A glutamate on a short helix lies at the heart of this site on a bacterial urease, with a second glutamate in the loop just beyond it. The binder is an antibody Fv, and the target sequence may represent just one domain of the protein.

Target: MLALRSSCEHCNVPLSPESGEAMICSFECTFCITCVTELLKEVCPNCGGGFEKRPVRPKELLIKYPASTTVVHKPVAIVAHHKTIKA

Starting antibody: VH: EVQLVQSGAEVKKPGASVKVSCKASGYTFTGFIMHWVRQAPGQGLEWIGGILPYGGSTYYRRKFQGRVTMTADTSTSTVYMELSSLRSEDTAVYYCARLLSPYFPEEDRGDYWGQGTLVTVSS VL: DVQVTQSPSSLSASVGDRVTITCRSSQSVTSGSGYNRLSWYLHKPGKAPQLLIYDASTRASGVPDRFSGSGSGTDFTLTISSLQPEDFATYYCLQDYYGPDTFGQGTKVEIK

Predicted complex (target, then binder):
Amino acid sequence: MLALRSSCEHCNVPLSPESGEAMICSFECTFCITCVTELLKEVCPNCGGGFEKRPVRPKELLIKYPASTTVVHKPVAIVAHHKTIKA
Amino acid sequence: EVQLVQSGAEVKKPGASVKVSCKASGYTFTGFIMHWVRQAPGQGLEWIGGILPYGGSTYYRRKFQGRVTMTADTSTSTVYMELSSLRSEDTAVYYCARLLSPYFPEEDRGDYWGQGTLVTVSS
Amino acid sequence: DVQVTQSPSSLSASVGDRVTITCRSSQSVTSGSGYNRLSWYLHKPGKAPQLLIYDASTRASGVPDRFSGSGSGTDFTLTISSLQPEDFATYYCLQDYYGPDTFGQGTKVEIK
């Protein structure tokens, strides 16, 4: 089940379950679209894979299946990350 | 209307520090990287670093690492750039800028620059 | 760090001439989505830089169609199809794919 993380792993901006700004990699690491496009350059810093927009969970289903309360905040060393991106 | 308004000209002695401000208006301040760029007399444009105001994440050109600090005050929509251990070669016009990205939706596809701040370092 | 080299460093041309400026990056600046993170700026003394071209070939809003850009990966070109008196300026390319963001050294265009 998709965990629906509450914030961007890099900048810690809130990403509510209905947010259109949450991006996930194939391992569900969660970042905001600004960090993904402008800082991470569409490459996940944890797995090296790509990103997709996080789907929205219907509001009535959040009662039974709530979003994650776990905060993951692991800011990325941006220049070091860019050195790992293959041309 | 997007505006970036910088603090006024500064005259400093070698070894001192300078802190230049850039006040933003007309857009969602926290959502966009603010960049700093300088031009010394007779030289080209030189990128110094950038800051994402939400969270304060920064990245700097290596030659400035350890001498530059960028901060953001979201309550006043203002970015600061502080440069320490000033040398005569730091004499330049300093610009803040919100640079255009092709990822931005069309309503956000603007390229905006402050008016520039002359910093003079002399004995 | 990525190196960005412009050519030529300066040129002189007459009004109406076709002007071509090149920019080479030491590493590809094309993203996985196919965006070329390469922009062209015009800069005049006493004024802030003005964006002309982004994504290698897209004109910024309000920029005359005599300005065009081309290229991908490492090699890029700015062309001014018919030089005007107001085009007397210094031109810079900028890559912003890899931090640190990097300007070329500039090309000064002088009108004869």

Every structure and every change in binding described here comes from computation, with no measurement to confirm it. Antibody residues carry H: or L: for the heavy or light chain and are numbered sequentially along each. Residues without a prefix, such as H10 or L39, belong to the target.

At the start, the helix glutamate, E38, forms a salt bridge with L:R37 and a hydrogen bond with H:S101. The loop glutamate, E42, hydrogen-bonds to H:Y103 and L:S33. CDR-H2 meets the target loop around C11, while CDR-L3 reaches K41, H82 and I85.

What happens if we make two swaps together, H:F104Y + L:G32I? The pair is predicted to improve binding. In CDR-H3, the tyrosine rests against E38 as the phenylalanine did. In CDR-L1, the glycine only grazed E42, whereas isoleucine packs against it. That added surface is a plausible source of the gain, but neither swap is tested alone. Both carry forward, and this mutant becomes the current lead.

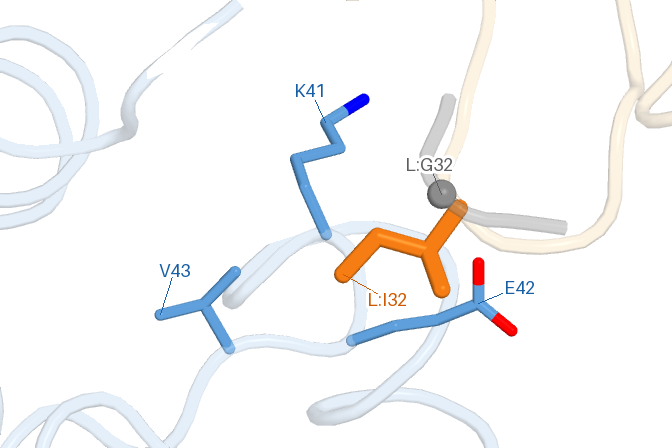
L:G32I is shown near K41, E42 and V43, with the old side chain in gray, the new one in orange and target residues in blue. Only one of the repeated predictions is pictured each time, with dashes for its possible hydrogen bonds; a bond that most other predictions lack is treated as absent in the text.

How does H:L52G + H:Y103F compare? It is computed to be strongly unfavorable, and no reliable bound arrangement emerges. In the lead, the CDR-H2 leucine covers C11, while the CDR-H3 tyrosine lies against T37 and E42 and hydrogen-bonds to the latter. Glycine removes a nonpolar side chain and phenylalanine removes a hydroxyl, so either loss could be responsible.

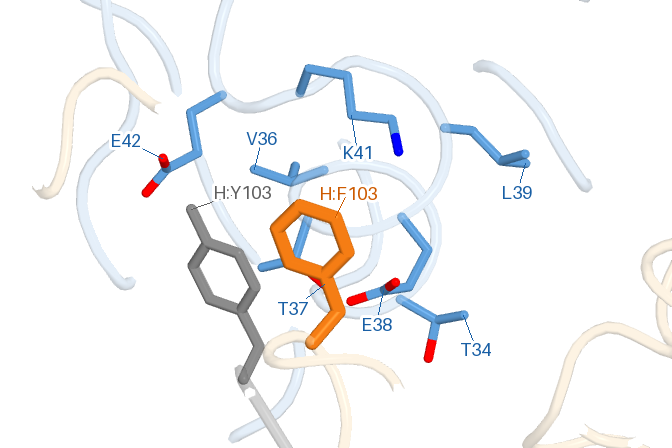
H:Y103F is overlaid on the lead's pose near T37, E38 and E42.

What about L:R37S, in CDR-L1? This swap is predicted to impair binding severely. The arginine sits close to the like charge of K41, but it also pairs with E38. Serine is too short and too neutral to replace that salt bridge. The mutant cannot be placed with confidence, so we can only infer that the attraction outweighs the repulsion.

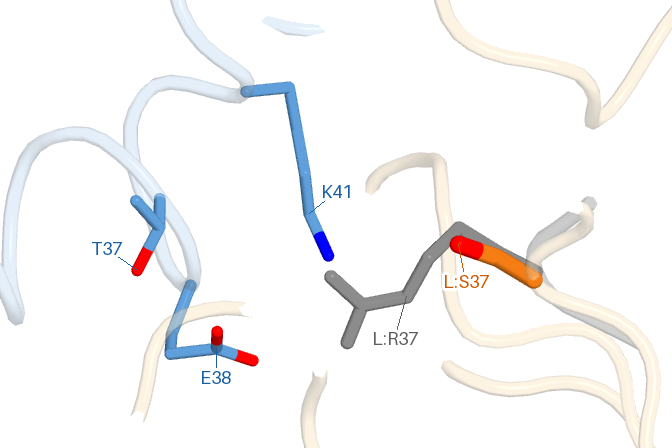
L:R37S is laid onto the lead's pose beside T37, E38 and K41.

What does a ring do in CDR-H1, with H:I33Y? The computed effect is highly unfavorable, and the binding geometry becomes uncertain. Isoleucine fits against E38 and L39 on the central helix. A longer, flat tyrosine with a polar tip probably cannot occupy the same space.

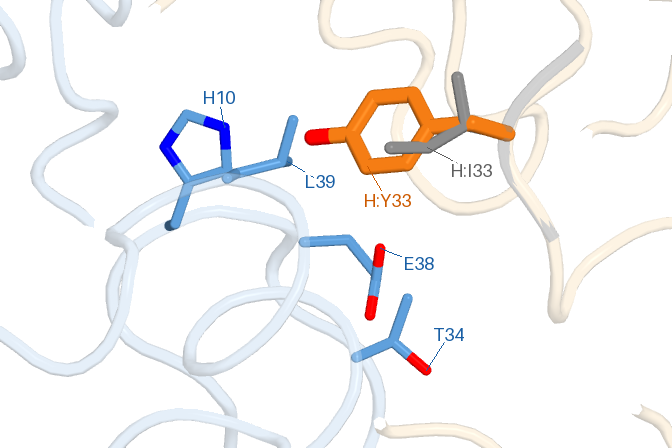
H:I33Y is superimposed on the lead's pose near T34, E38 and L39.

Moving to CDR-L3, what follows from L:P100A? Alanine is predicted to impair binding. The proline only brushes V79, and its replacement has no lasting target contact. Elsewhere, L:S31 gains a hydrogen bond to E42, but H:Y59 loses its packing on V79. Proline restricts the backbone, so its value may lie in shaping the loop and positioning its neighbors.

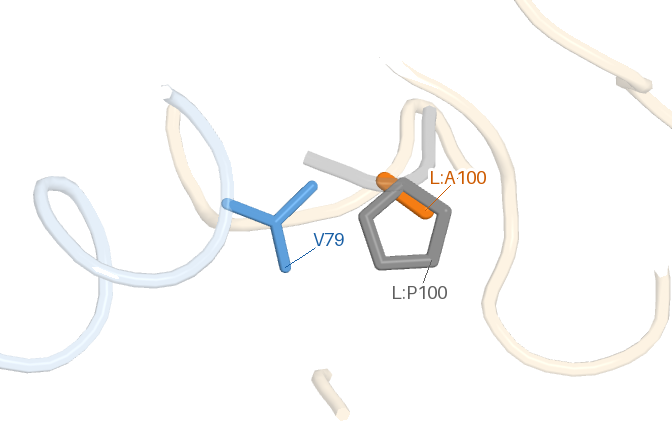
L:P100A is shown with target V79.

How does a positive charge in CDR-L1, L:S31K, fare? It is computed to be very unfavorable. The serine sits at the fringe of E42, where lysine might seem a natural partner, yet the mutant yields no trustworthy complex. So faint an original contact does not explain the loss, though the long side chain may lack room.

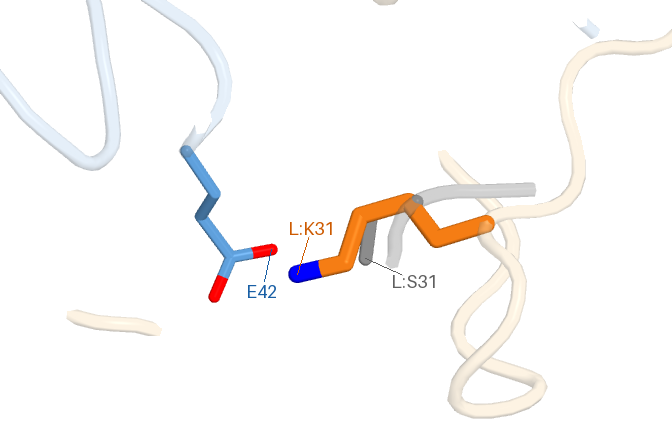
L:S31K is placed on the lead's pose next to E42.

And two positions along, what does L:S33R do? The swap is predicted to impair binding. Serine holds E42 through hydrogen bonds, including one involving the backbone. Arginine instead packs on E42, forms salt bridges with E42 and E52, and hydrogen-bonds to the backbone of F51. This looks richer, but confining a flexible, charged side chain and stripping away its water may cost more than those contacts return.

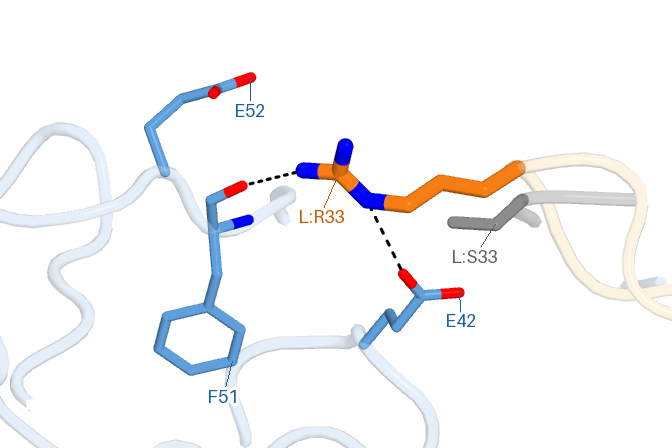
L:S33R appears with E42, F51 and E52.

What should we expect of H:Y59R + H:S101I? Together they are computed to be strongly unfavorable, leaving no dependable model of the complex. The CDR-H2 tyrosine spans a hydrophobic patch of L39, I78 and V79, and the CDR-H3 serine hydrogen-bonds to E38. The mutant offers charge to the greasy patch and a greasy group to the charge. Either mismatch could account for the result.

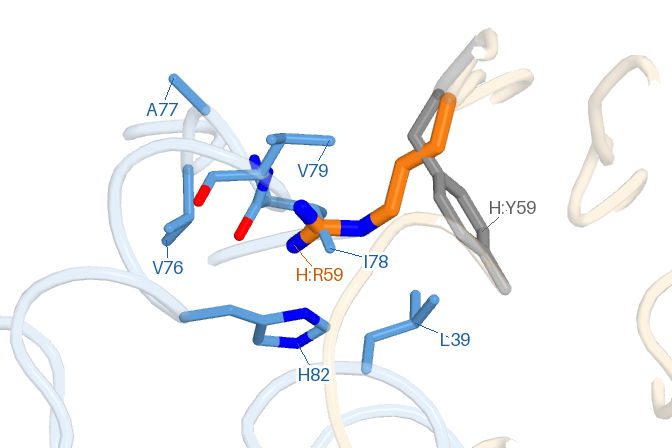
H:Y59R is overlaid on the lead's pose among L39, I78, V79 and H82.

What if the pair is H:G31E + H:Y59W? This is predicted to impair binding greatly, with no clear placement on the target. The CDR-H1 glycine makes only glancing contact with T34, and glutamate adds both bulk and negative charge there. Tryptophan remains aromatic but may be too broad for the tyrosine's place on L39, I78 and V79. We cannot separate the two effects.

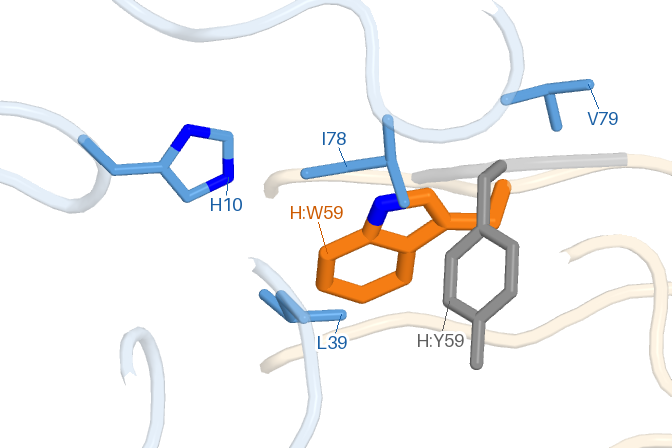
H:Y59W is laid onto the lead's pose near H10, L39, I78 and V79.

Back in CDR-L1, how does L:S33Y behave? Tyrosine is computed to be very unfavorable, and its contacts cannot be assigned reliably. It keeps a hydroxyl but carries it much farther from the backbone. Taken with the arginine result, this suggests that the position suits a small residue that bonds to E42 at close range.

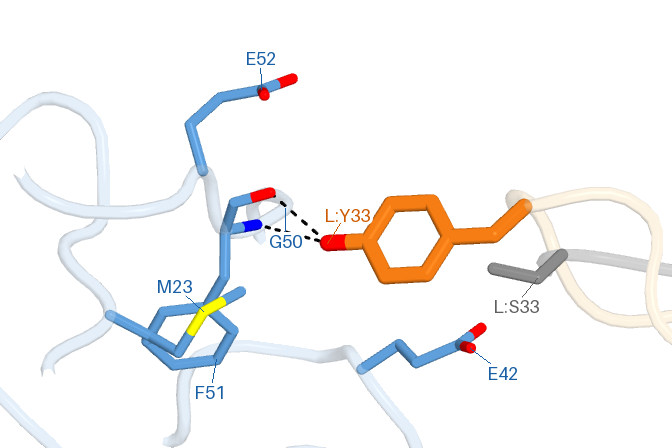
L:S33Y is shown near M23, E42, F51 and E52.

What comes of H:G55Y, in CDR-H2? It is predicted to impair binding sharply. The glycine scarcely reaches C11, and the mutant has no convincing bound pose. The ring may crowd the target loop, or the antibody loop may need a backbone shape that only glycine adopts easily.

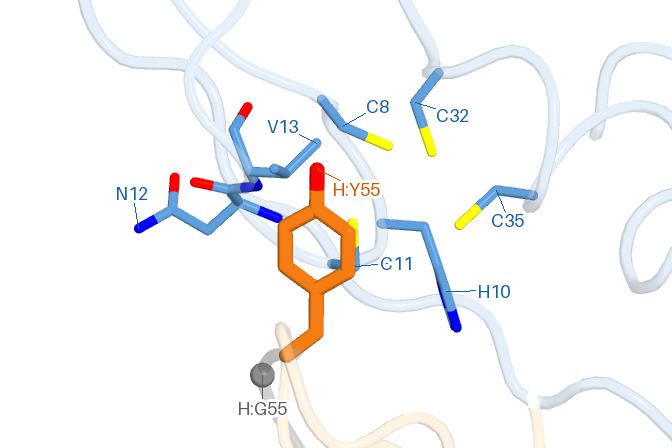
H:G55Y is superimposed on the lead's pose near H10, C11, N12 and V13.

How does a branched side chain do in CDR-L3, as L:P100I? The computed result is strongly unfavorable, and the docking is left unresolved. Isoleucine offers more nonpolar surface where proline lightly meets V79. Since both alanine and isoleucine fall short, proline's hold on the backbone seems a likelier explanation than size alone.

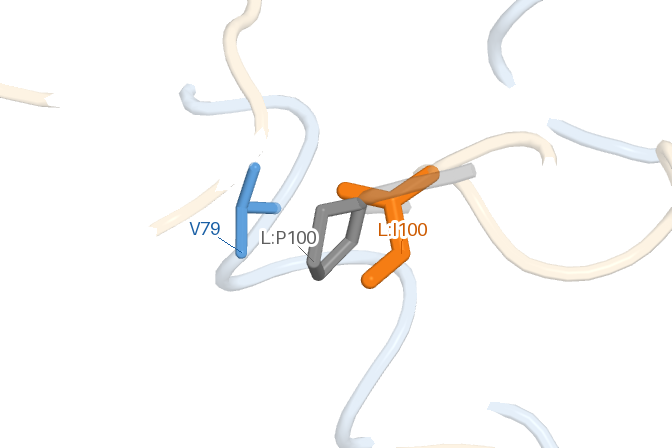
L:P100I is drawn beside V79.

What is the effect of H:S57R + L:G99A? The combination is predicted to impair binding severely, and gives no credible pose. The CDR-H2 serine nestles against H10 and hydrogen-bonds to it, while the CDR-L3 glycine makes a backbone hydrogen bond to H82. Arginine may overfill the first spot, or alanine's methyl may disturb the second. The current lead still carries only H:F104Y + L:G32I.

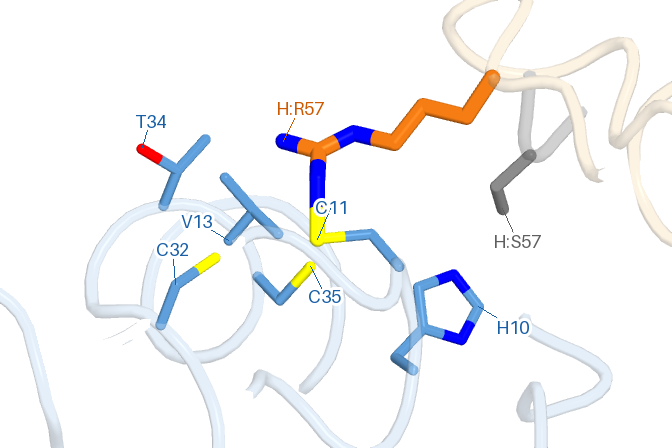
H:S57R is shown near H10, C11, V13 and T34.

What happens when a ring gives way to an amide, in L:Y98N? The swap is computed to be favorable. This CDR-L3 tyrosine leans on H82 and I85. Asparagine gives up I85, stays against H82 and adds a hydrogen bond to its backbone. A well-placed polar bond apparently serves better here than broad packing, and the mutant becomes the current lead.

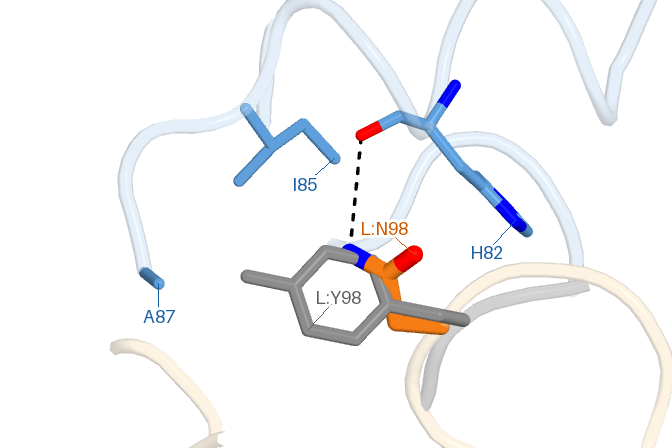
L:Y98N appears with H82, I85 and A87.

Returning to CDR-H1, what does H:G31R bring? It is predicted to improve binding. Where glycine hardly met T34, arginine packs on V13, forms a salt bridge with E21 and makes a backbone hydrogen bond to T34. L:S31 also gains a hydrogen bond to E42. The arginine probably helps because it reaches new partners without displacing an established bond. E21 might likewise have repelled the glutamate tried here, though that swap never stood alone. H:G31R joins the current lead.

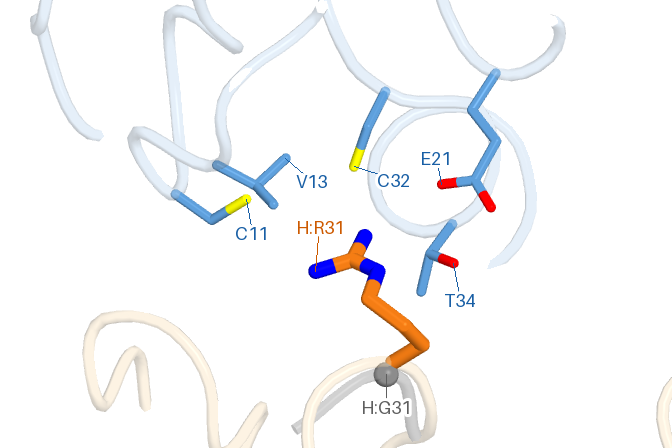
H:G31R is shown with V13, E21 and T34.

What about L:D96Y, in CDR-L3? This mutant is computed to be highly unfavorable. The backbone hydrogen bond to K41 survives, but contacts shift elsewhere. H:I33 gains packing on T34, H:Y59 on H82, and H:Y103 on the target's I33. Meanwhile H:Y54 loses P14, H:Y104 loses E38, and the salt bridge from L:R37 to E38 disappears. The aspartate may help position that arginine, and the new packing seems a poor exchange for the grip on E38.

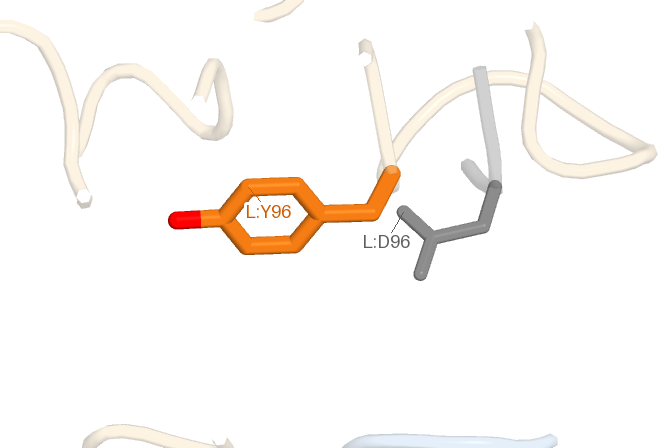
L:D96Y is shown with no target residue close enough to draw.

How much does the step from amide to acid matter, in L:N98D? It is predicted to impair binding greatly. The hydrogen bond to the H82 backbone gives way to a marginal contact, and H:Y104 no longer packs on E38. Asparagine can donate a hydrogen bond to a backbone carbonyl, whereas charged aspartate cannot, which may explain why such similar shapes fare so differently.

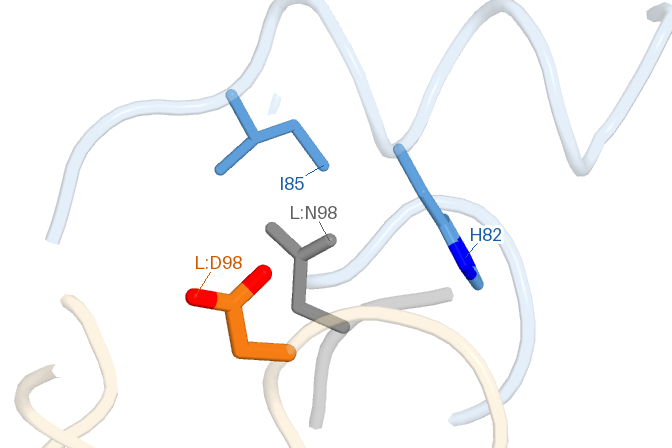
L:N98D is drawn with H82 and I85.

The best design overall therefore carries H:G31R + H:F104Y + L:G32I + L:Y98N. It is predicted to bind far better than the starting antibody, and its interface is modelled with confidence.

Final antibody: VH: EVQLVQSGAEVKKPGASVKVSCKASGYTFTRFIMHWVRQAPGQGLEWIGGILPYGGSTYYRRKFQGRVTMTADTSTSTVYMELSSLRSEDTAVYYCARLLSPYYPEEDRGDYWGQGTLVTVSS VL: DVQVTQSPSSLSASVGDRVTITCRSSQSVTSISGYNRLSWYLHKPGKAPQLLIYDASTRASGVPDRFSGSGSGTDFTLTISSLQPEDFATYYCLQDYNGPDTFGQGTKVEIK

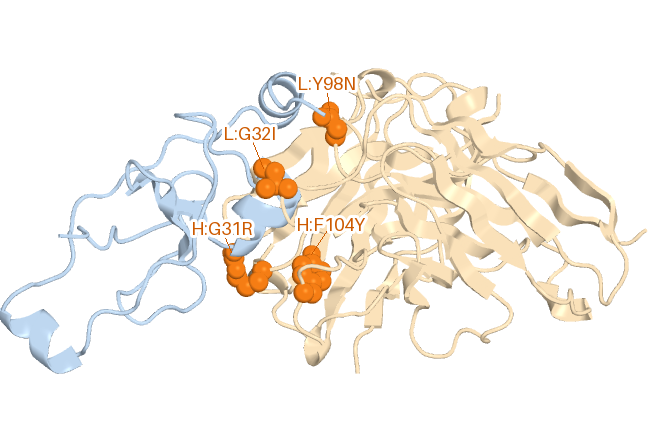
The whole final complex shows the target in pale blue and the antibody in pale orange, with side chains that differ from the start as orange spheres.

So what does this target want from a binder? The predictions favor a firm hold on the two central glutamates. For E38, that means a positive charge at L:R37, a small hydroxyl at H:S101, and packing from compact H:I33 and aromatic H:Y104. For E42, it means short hydrogen-bonding side chains at L:S31 and L:S33, alongside H:Y103 and nonpolar L:I32.

Around this center, the favored design covers C11 with H:L52 and H:Y54, meets H10 with H:S57, and lays H:Y59 across L39 and I78. It also reaches E21 with a long positive side chain at H:R31 and offers the H82 backbone a neutral amide at L:N98.

The predictions argue against bulky replacements at H:I33, H:G55, L:S31 and L:S33, and against an acid in place of L:N98. They also favor keeping L:D96 and L:P100, whose side chains may support the interface indirectly. A nearby glutamate alone is no reason to add positive charge, which seems to pay only where it has room and leaves the existing hydrogen bonds intact.